Designing a minibinder against Virulence protein E

The target is Virulence protein E from Bacteroidales, or possibly one domain of it.

Target sequence: MTTETNKGPAFSLFNAPITNKYPLAEVYLKDIFDYITSDQATDATETLRAIADRTMARAYKSTHFSYVTFSGIFRSRADRELIRHSGLICIDFDHLPCPETTRTILLEDIYFETQLLFTSPSGDGLKWIIPIDITTASHADYFRAISNYVRQTYGIEADKSGKDISRACFLPHDSNAYLNPKYL

Starting binder: MEIERLLAENDDYKVLYIKKGNRILFLFVDDDGEVSTKTRPYSEDESIDDLLEEFVEEFLEKRR

Computed backbone of the complex, before any changes:
């Protein structure tokens, strides 16, 4: 018997490098959680975090990390090429003074139920995946509203790149990633 | 969790809301990208439409 699972929405997965703009597969949140918590990206993540020069680190990330567009399924990675929006948005927080404290705050938010949360490839940021309803407002409007909400409520600043619907999200190793239990 | 919304008739802005237990979050975004948020206690006795009007008026007055 196929176990009934709440897979959630599908979205596009891409192989490295970032210049590969054509998706490999459609995947679900549990697939990404399993990848991130496995050892598959451990060597790349450790290498990236050992690179002191930020320009070199960004170049390494863009060439060695697979990535997803949490926002949906794309024909290719461009805003105009969206086939179907997932109802998910990824909010990035960069250069956090205490990522563990911010992790707890985000997981405990009562309005935006966390679907997936993991430490960024650089190690000092967080990627927060939460649901939105684009039939009520645009992806960009939700980004601005949620960014304002977290700033007013928690004093934390979201990375402005999250406004872009086709924003690539690189997949690191993080043994401490959170997946909403409804997907297990 | 469901996201619920009410759009203003003139389409100059959008107001979204999320109800959770005895609290409600309002999210306001105008056409210029200006944003405001407000959270408050909420009971089922209260009219969401009345609360939205109060919040919208408050936000629009601050923009003056």
């Amino acid at each position: 018997m196929t176990t009934e699972t709440n897979k959630g929405p599908a979205f596009s997965l891409f192989n490295a490098p970032i210049t590969n703009k054509y998706p490999l597969a459609e995947v679900y949140l549990k697939d990404i959680f399993d990848y991130i918590t496995s050892d598959q990206a451990t060597d790349a993540t450790e290498t990236l975090r050992a690179i002191a020069d930020r320009t070199m680190a960004r170049a390494y990330k863009s060439t060695h990390f697979s990535y997803v567009t949490f926002s949906g399924i794309f024909r290719s990675r461009a805003d105009r090429e969206l086939i179907r929006h997932s109802g998910l948005i990824c909010i990035d927080f960069d250069h956090l003074p205490c990522p563990e404290t911010t992790r707890t705050i985000l997981l405990e938010d009562i309005y935006f139920e966390t679907q997936l949360l993991f430490t960024s490839p650089s190690g000092d940021g967080l990627k927060w995946i939460i649901p939105i309803d684009i039939t009520t407002a645009s992806h960009a409007d939700y980004f601005r509203a949620i960014s304002n909400y977290v700033r007013q409520t928690y004093g934390i600043e979201a990375d402005k790149s999250g406004k872009d619907i086709s924003r690539a999200c690189f997949l690191p190793h993080d043994s401490n990633a959170y997946l909403n239990p409804k997907y297990l | 969790m469901e996201i619920e919304r009410l759009l203003a008739e003139n389409d100059d802005y959008k107001v979204l809301y999320i109800k959770k237990g005895n609290r409600i979050l309002f999210l306001f975004v105008d056409d210029d990208g200006e944003v405001s948020t407000k959270t408050r206690p909420y009971s089922e006795d209260e009219s969401i439409d009345d609360l939205l009007e109060e919040f919208v008026e408050e936000f629009l007055e601050k923009r003056r």

All structures and binding effects here are model predictions, so experiments might show something different.

Problem: The binder's Arg23, on strand 3, rests against the target's Ile110 and Tyr111 and hydrogen-bonds to the tyrosine. Would R23M likely compromise the binder's hold?

Solution: Unlikely; the predicted hold stays about the same. Methionine loses the hydrogen bond but touches both residues, suggesting that nonpolar contact suffices here. The starting binder remains the working design.

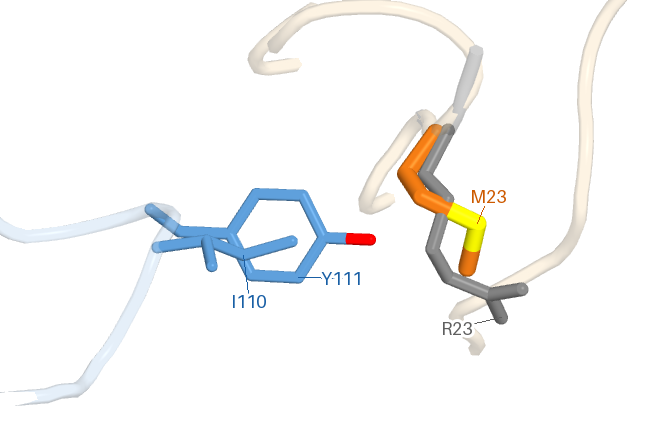
R23M beside the target's Ile110 and Tyr111, with the old side chain gray, the new one orange and target residues blue. The close-ups each come from a single predicted structure, whose polar contacts are dashed; the text follows the consensus of the predictions, so the two can differ.

Problem: The binder's Met1 grazes the target's Tyr111, to which binder Thr39 hydrogen-bonds. On the central strands, Leu16 meets the target's Thr136, Ala137 and Tyr142, and Leu25 its Tyr111, Phe112 and Tyr149. Does combining M1W, L16F, L25F and T39I make the binder stickier?

Solution: No, it is predicted to be far less sticky, and the changes are dropped. No reliable bound structure emerges. The larger side chains may crowd the interface, but none can be blamed individually.

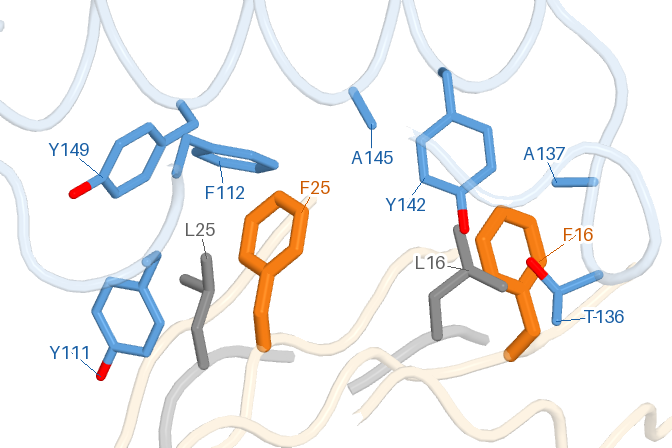
L25F and L16F near the target's Tyr111, Phe112, Tyr142 and Tyr149.

Problem: The binder's Ile3 touches target Tyr142, its Val29 touches target Asp141, and its Val35 lies against the target's helical Arg144, Ala145 and Asn148. Its Leu7 has no steady partner. Might a variant with I3D, L7V, V29H and V35I bind more poorly?

Solution: Yes, poorer binding is expected, so the working design stands. The variant cannot be placed with confidence. Putting polar groups at nonpolar contacts may contribute, though the changes are not tested separately.

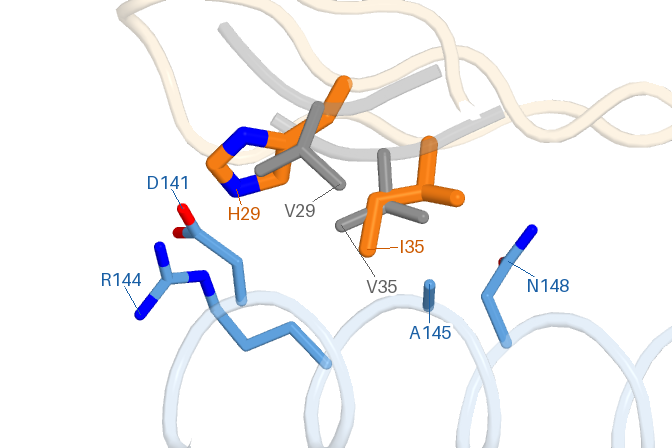
V35I and V29H beside the target's Asp141, Arg144, Ala145 and Asn148.

Problem: Lys14, on binder strand 2, touches the target's Ala137 and forms a salt bridge with its Asp141. Would K14R be worth keeping for binding purposes?

Solution: Not especially; predicted binding barely changes, and lysine stays. Arginine preserves the charge and the salt bridge, which probably explains the tie, although it leaves Ala137 and binder Arg5 stops packing against target Thr136.

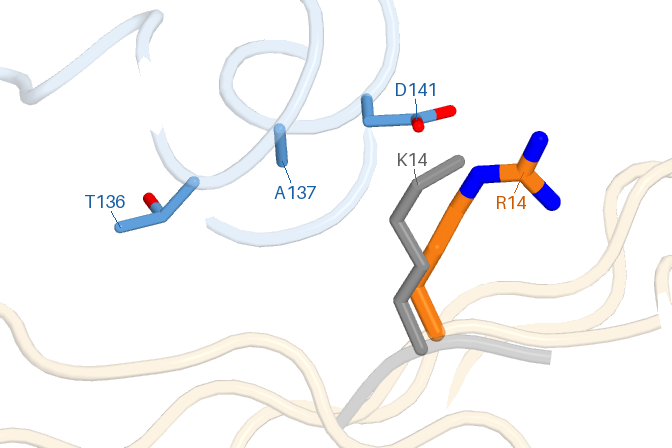
K14R with the target's Thr136, Ala137 and Asp141.

Problem: Leu25, on binder strand 3, sits among the target's aromatic Tyr111, Phe112 and Tyr149. Would L25P likely compromise the hold?

Solution: Yes, the predicted hold is far weaker, and leucine stays. No dependable pose is found. Proline lacks both leucine's reach and a backbone amide hydrogen, so it may spoil the binder's sheet as well as the contact.

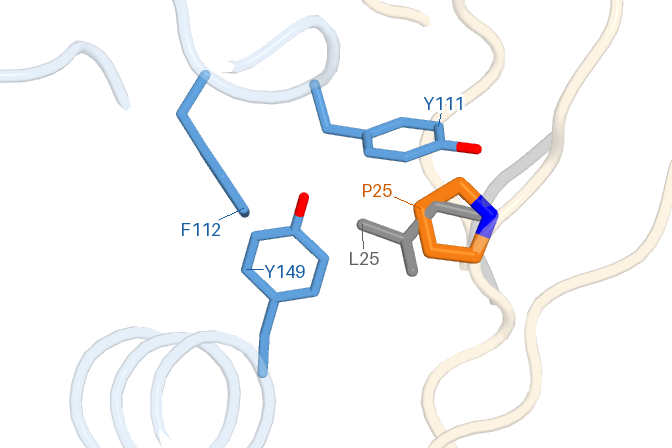
L25P facing the target's Tyr111, Phe112 and Tyr149.

Problem: Met1, in the binder's opening loop, only brushes the target's Tyr111. Does M1L make the binder stickier?

Solution: No, it is modelled as about equally sticky and is not kept. Leucine finds target Ile132, while binder Lys14 loses target Ala137. The gain and loss may offset each other, or a contact at the chain's end may count for little.

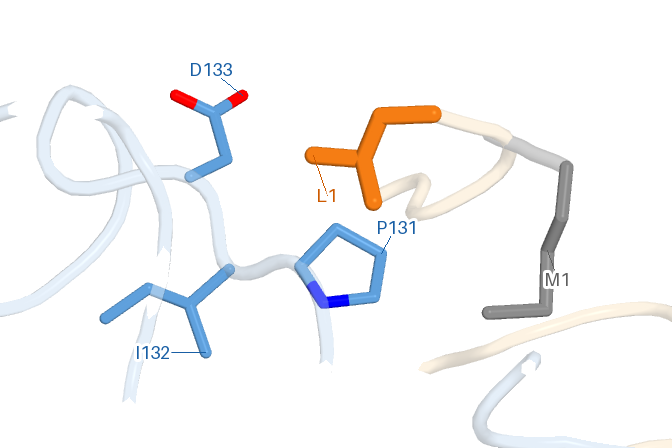
M1L near the target's Pro131, Ile132 and Asp133, with the old binder laid onto the new pose.

Problem: Ile18, on binder strand 2, presses against the target's loop residues Tyr111 and Phe112. Might the I18V variant bind more poorly?

Solution: Yes, weaker binding is expected, and isoleucine stays. Valine still reaches both residues, but the shorter side chain probably fits less snugly. Elsewhere, some packing against the target's Ile110, Thr136 and Ala137 disappears, which a new backbone hydrogen bond between binder Thr37 and target Gln152 apparently cannot offset.

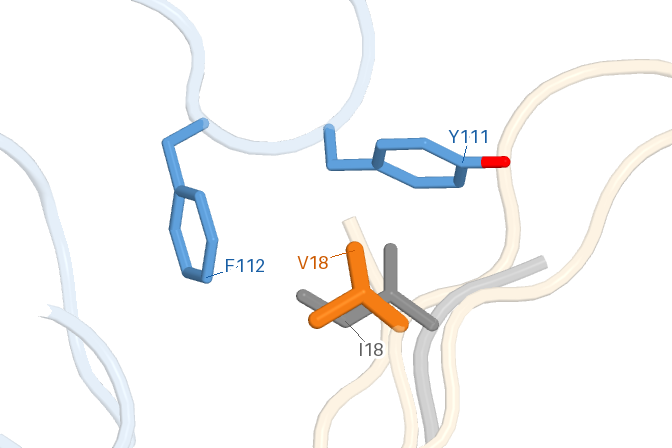
I18V against the target's Tyr111 and Phe112.

Problem: Thr37, on binder strand 4, touches the target's helical Asn148 and Tyr149 and hydrogen-bonds to its Gln152. If T37F were adopted, would it be worth keeping?

Solution: Yes, predicted binding improves, and T37F enters the working design. Phenylalanine lies against Tyr149 and Gln152. Its broad ring plausibly covers the helix well enough to outweigh losing the hydrogen bond, the Asn148 contact and some packing by the binder's Ile3 and Arg5.

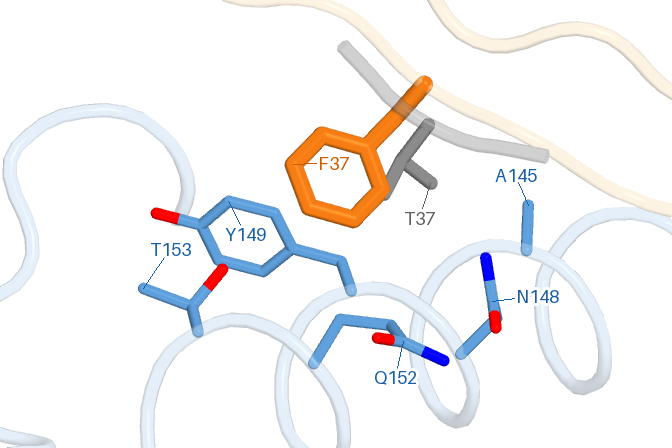
T37F beside the target's Asn148, Tyr149 and Gln152.

Problem: Thr39, further along binder strand 4, both touches and hydrogen-bonds to the target's Tyr111. Would T39D likely compromise the hold?

Solution: Yes, the hold is predicted to weaken, so threonine stays. Aspartate retains both interactions, and binder Ile24 even gains a backbone hydrogen bond to Tyr111, so the contacts do not explain the decline. Partly burying a charge, or aspartate's poor fit to strands, might.

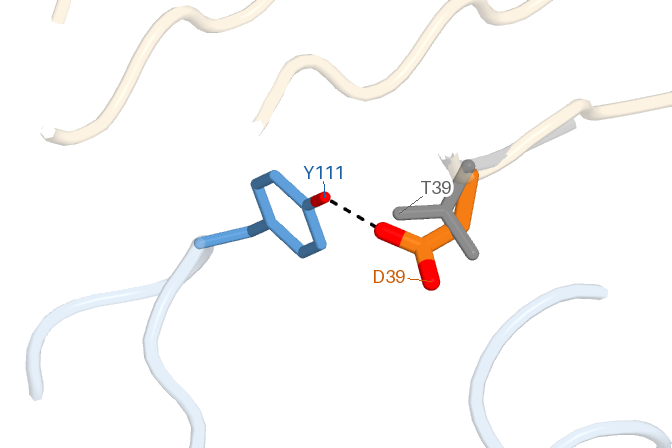
T39D next to the target's Tyr111.

Problem: Leu52 lies in the binder's helix and makes no lasting contact with the target. Does L52A make the binder stickier?

Solution: Yes, it is predicted to be stickier, and L52A joins the working design. Alanine has no steady target partner either. Binder Met1 now meets target Pro131, while binder Thr39 loses its hydrogen bond to target Tyr111. These shifts offer no clear explanation; perhaps the helix settles differently against the binder's sheet.

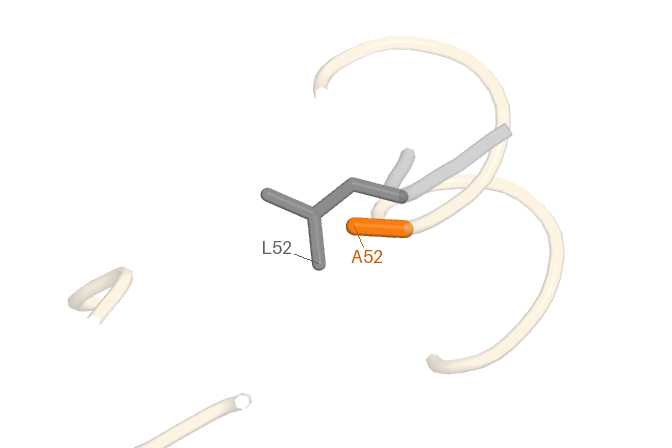
L52A, with no target residue near enough to be drawn.

Problem: The binder's Phe37 rests on the target's Tyr149 and Gln152. Might the F37I variant be expected to bind more poorly?

Solution: Yes, far poorer binding is expected, and phenylalanine stays. Isoleucine touches the same residues, but binder Lys14 loses target Ala137 and binder Val29 loses target Asp141. Being nonpolar seems insufficient here: a flat ring may seat the sheet in a way that branched isoleucine or threonine cannot.

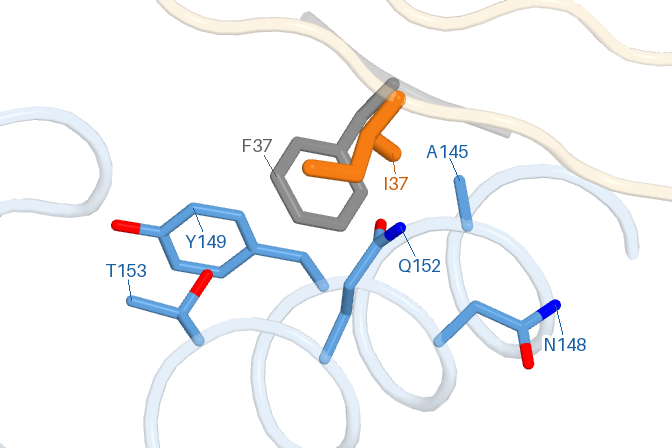
F37I beside the target's Asn148, Tyr149 and Gln152.

Problem: The binder's Arg5, Lys14 and Leu16 together cover the target's Thr136, Ala137, Asp141 and Tyr142, while binder Leu25 meets target Tyr111, Phe112 and Tyr149. Would the combination of R5L, K14Y, L16K and L25K be worth keeping?

Solution: No, predicted binding declines sharply, and no trustworthy complex emerges. Tyrosine cannot form the salt bridge to Asp141, and the new lysines bring charge to largely nonpolar patches. Either could hurt, but this trial cannot separate them.

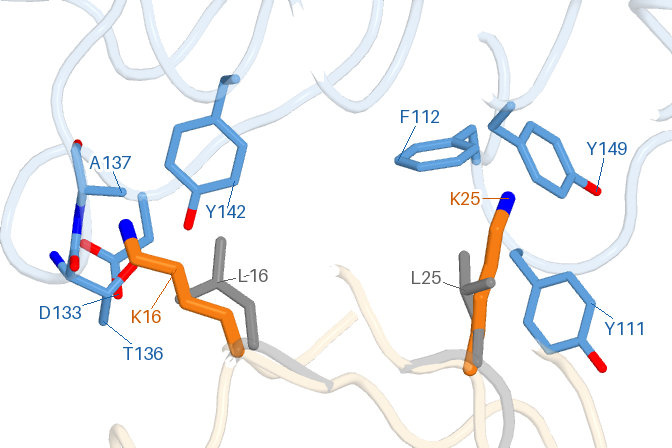
L25K and L16K near the target's Tyr111, Phe112, Tyr142 and Tyr149, with the variant laid onto the earlier design's pose.

Problem: Leu16, on binder strand 2, contacts the target's Thr136, Ala137 and Tyr142. Would L16V likely compromise the hold?

Solution: Unlikely; the computed hold is about the same, and the working design keeps leucine. Valine gives up Ala137 but still meets Thr136 and Tyr142, so a smaller nonpolar side chain appears adequate here.

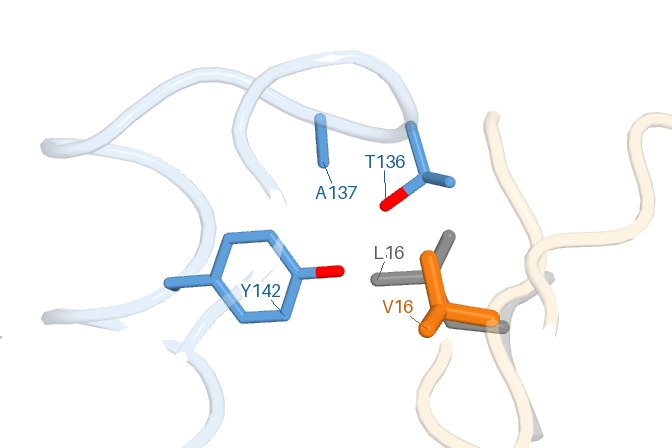
L16V with the target's Thr136, Ala137 and Tyr142.

Problem: In the binder's opening loop, Met1 touches target Pro131 and Glu4 skims target Thr136. On its strands, Leu7 has no steady partner and Ser36 grazes target Asn148. Do M1R, E4I, L7V and S36D together make the binder stickier?

Solution: Yes, the prediction is a stickier binder, and all four enter the working design. Ile4 settles against the target's Ile132 and Tyr142, and binder Lys14 gains a hydrogen bond to the backbone of target Thr136. Arg1 and Val7 make no stable contact, and Asp36 only brushes the target's Asn148 and Gln152. The new nonpolar packing is a plausible cause, but no change is isolated.

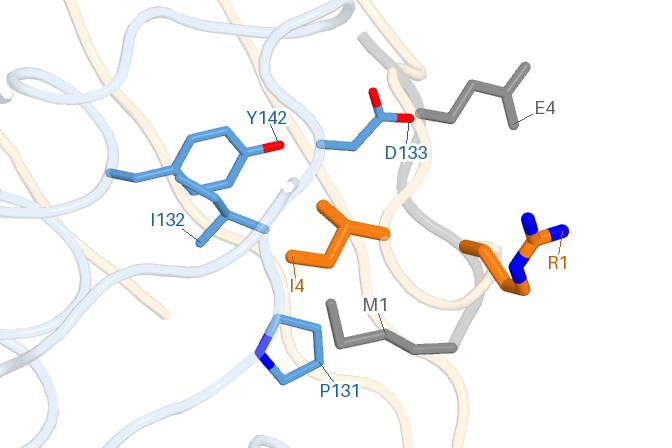
E4I and M1R near the target's Pro131, Ile132 and Tyr142, with the old binder laid onto the new pose.

Problem: The binder's Ile3 and Ile24 lightly touch the target's Pro131 and Tyr111, respectively. On binder strand 4, Val35 meets target Arg144, Ala145 and Asn148, and Thr39 meets target Tyr111. Might a variant with I3V, I24L, V35Y and T39F bind more poorly?

Solution: Yes, much poorer binding is expected, and the changes are dropped. The bound arrangement is uncertain. The new rings may be too bulky for their sites, though the cause remains unresolved.

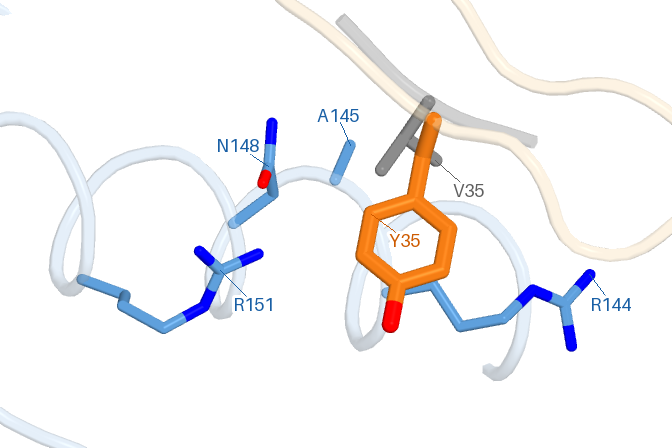
V35Y beside the target's Arg144, Ala145, Asn148 and Arg151.

The best design carries M1R, E4I, L7V, S36D, T37F and L52A. It is predicted to bind far better than the starting binder, with a confidently modelled interface.

Final sequence: REIIRLVAENDDYKVLYIKKGNRILFLFVDDDGEVDFKTRPYSEDESIDDLAEEFVEEFLEKRR

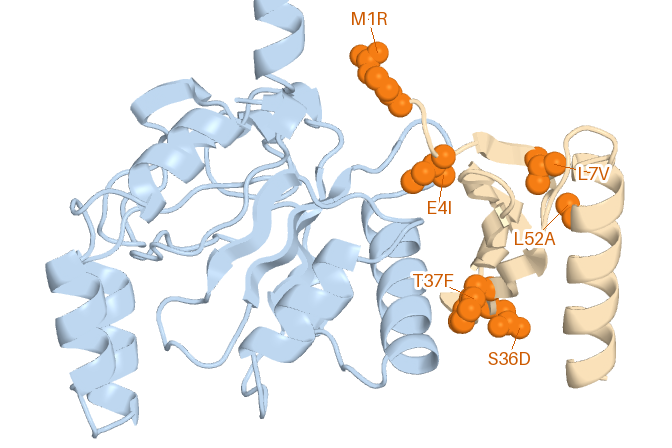
The final complex, with the target pale blue, the binder pale orange and side chains that differ from the start as orange spheres.

The predictions favor a largely nonpolar sheet face laid across the target's aromatic residues. The binder's Ile18 and Leu25 cover target Tyr111 and Phe112, with isoleucine preferred to valine at 18. At binder position 37, phenylalanine suits target Tyr149 and Gln152 better than threonine or isoleucine does. The binder's aliphatic Leu27, Val29 and Val35 follow the target helix, while its Ile4 and Leu16 meet target Tyr142.

There is some latitude in the binder: position 14 accepts lysine or arginine, 16 leucine or valine, and 23 arginine or methionine. Away from the interface, alanine is favored over leucine at 52. The predictions disfavor proline at 25 and aspartate at 39. Less certainly, since the evidence comes from combined changes, they also argue against lysines or bulky rings at 16 and 25, and against large aromatics at 35 and 39.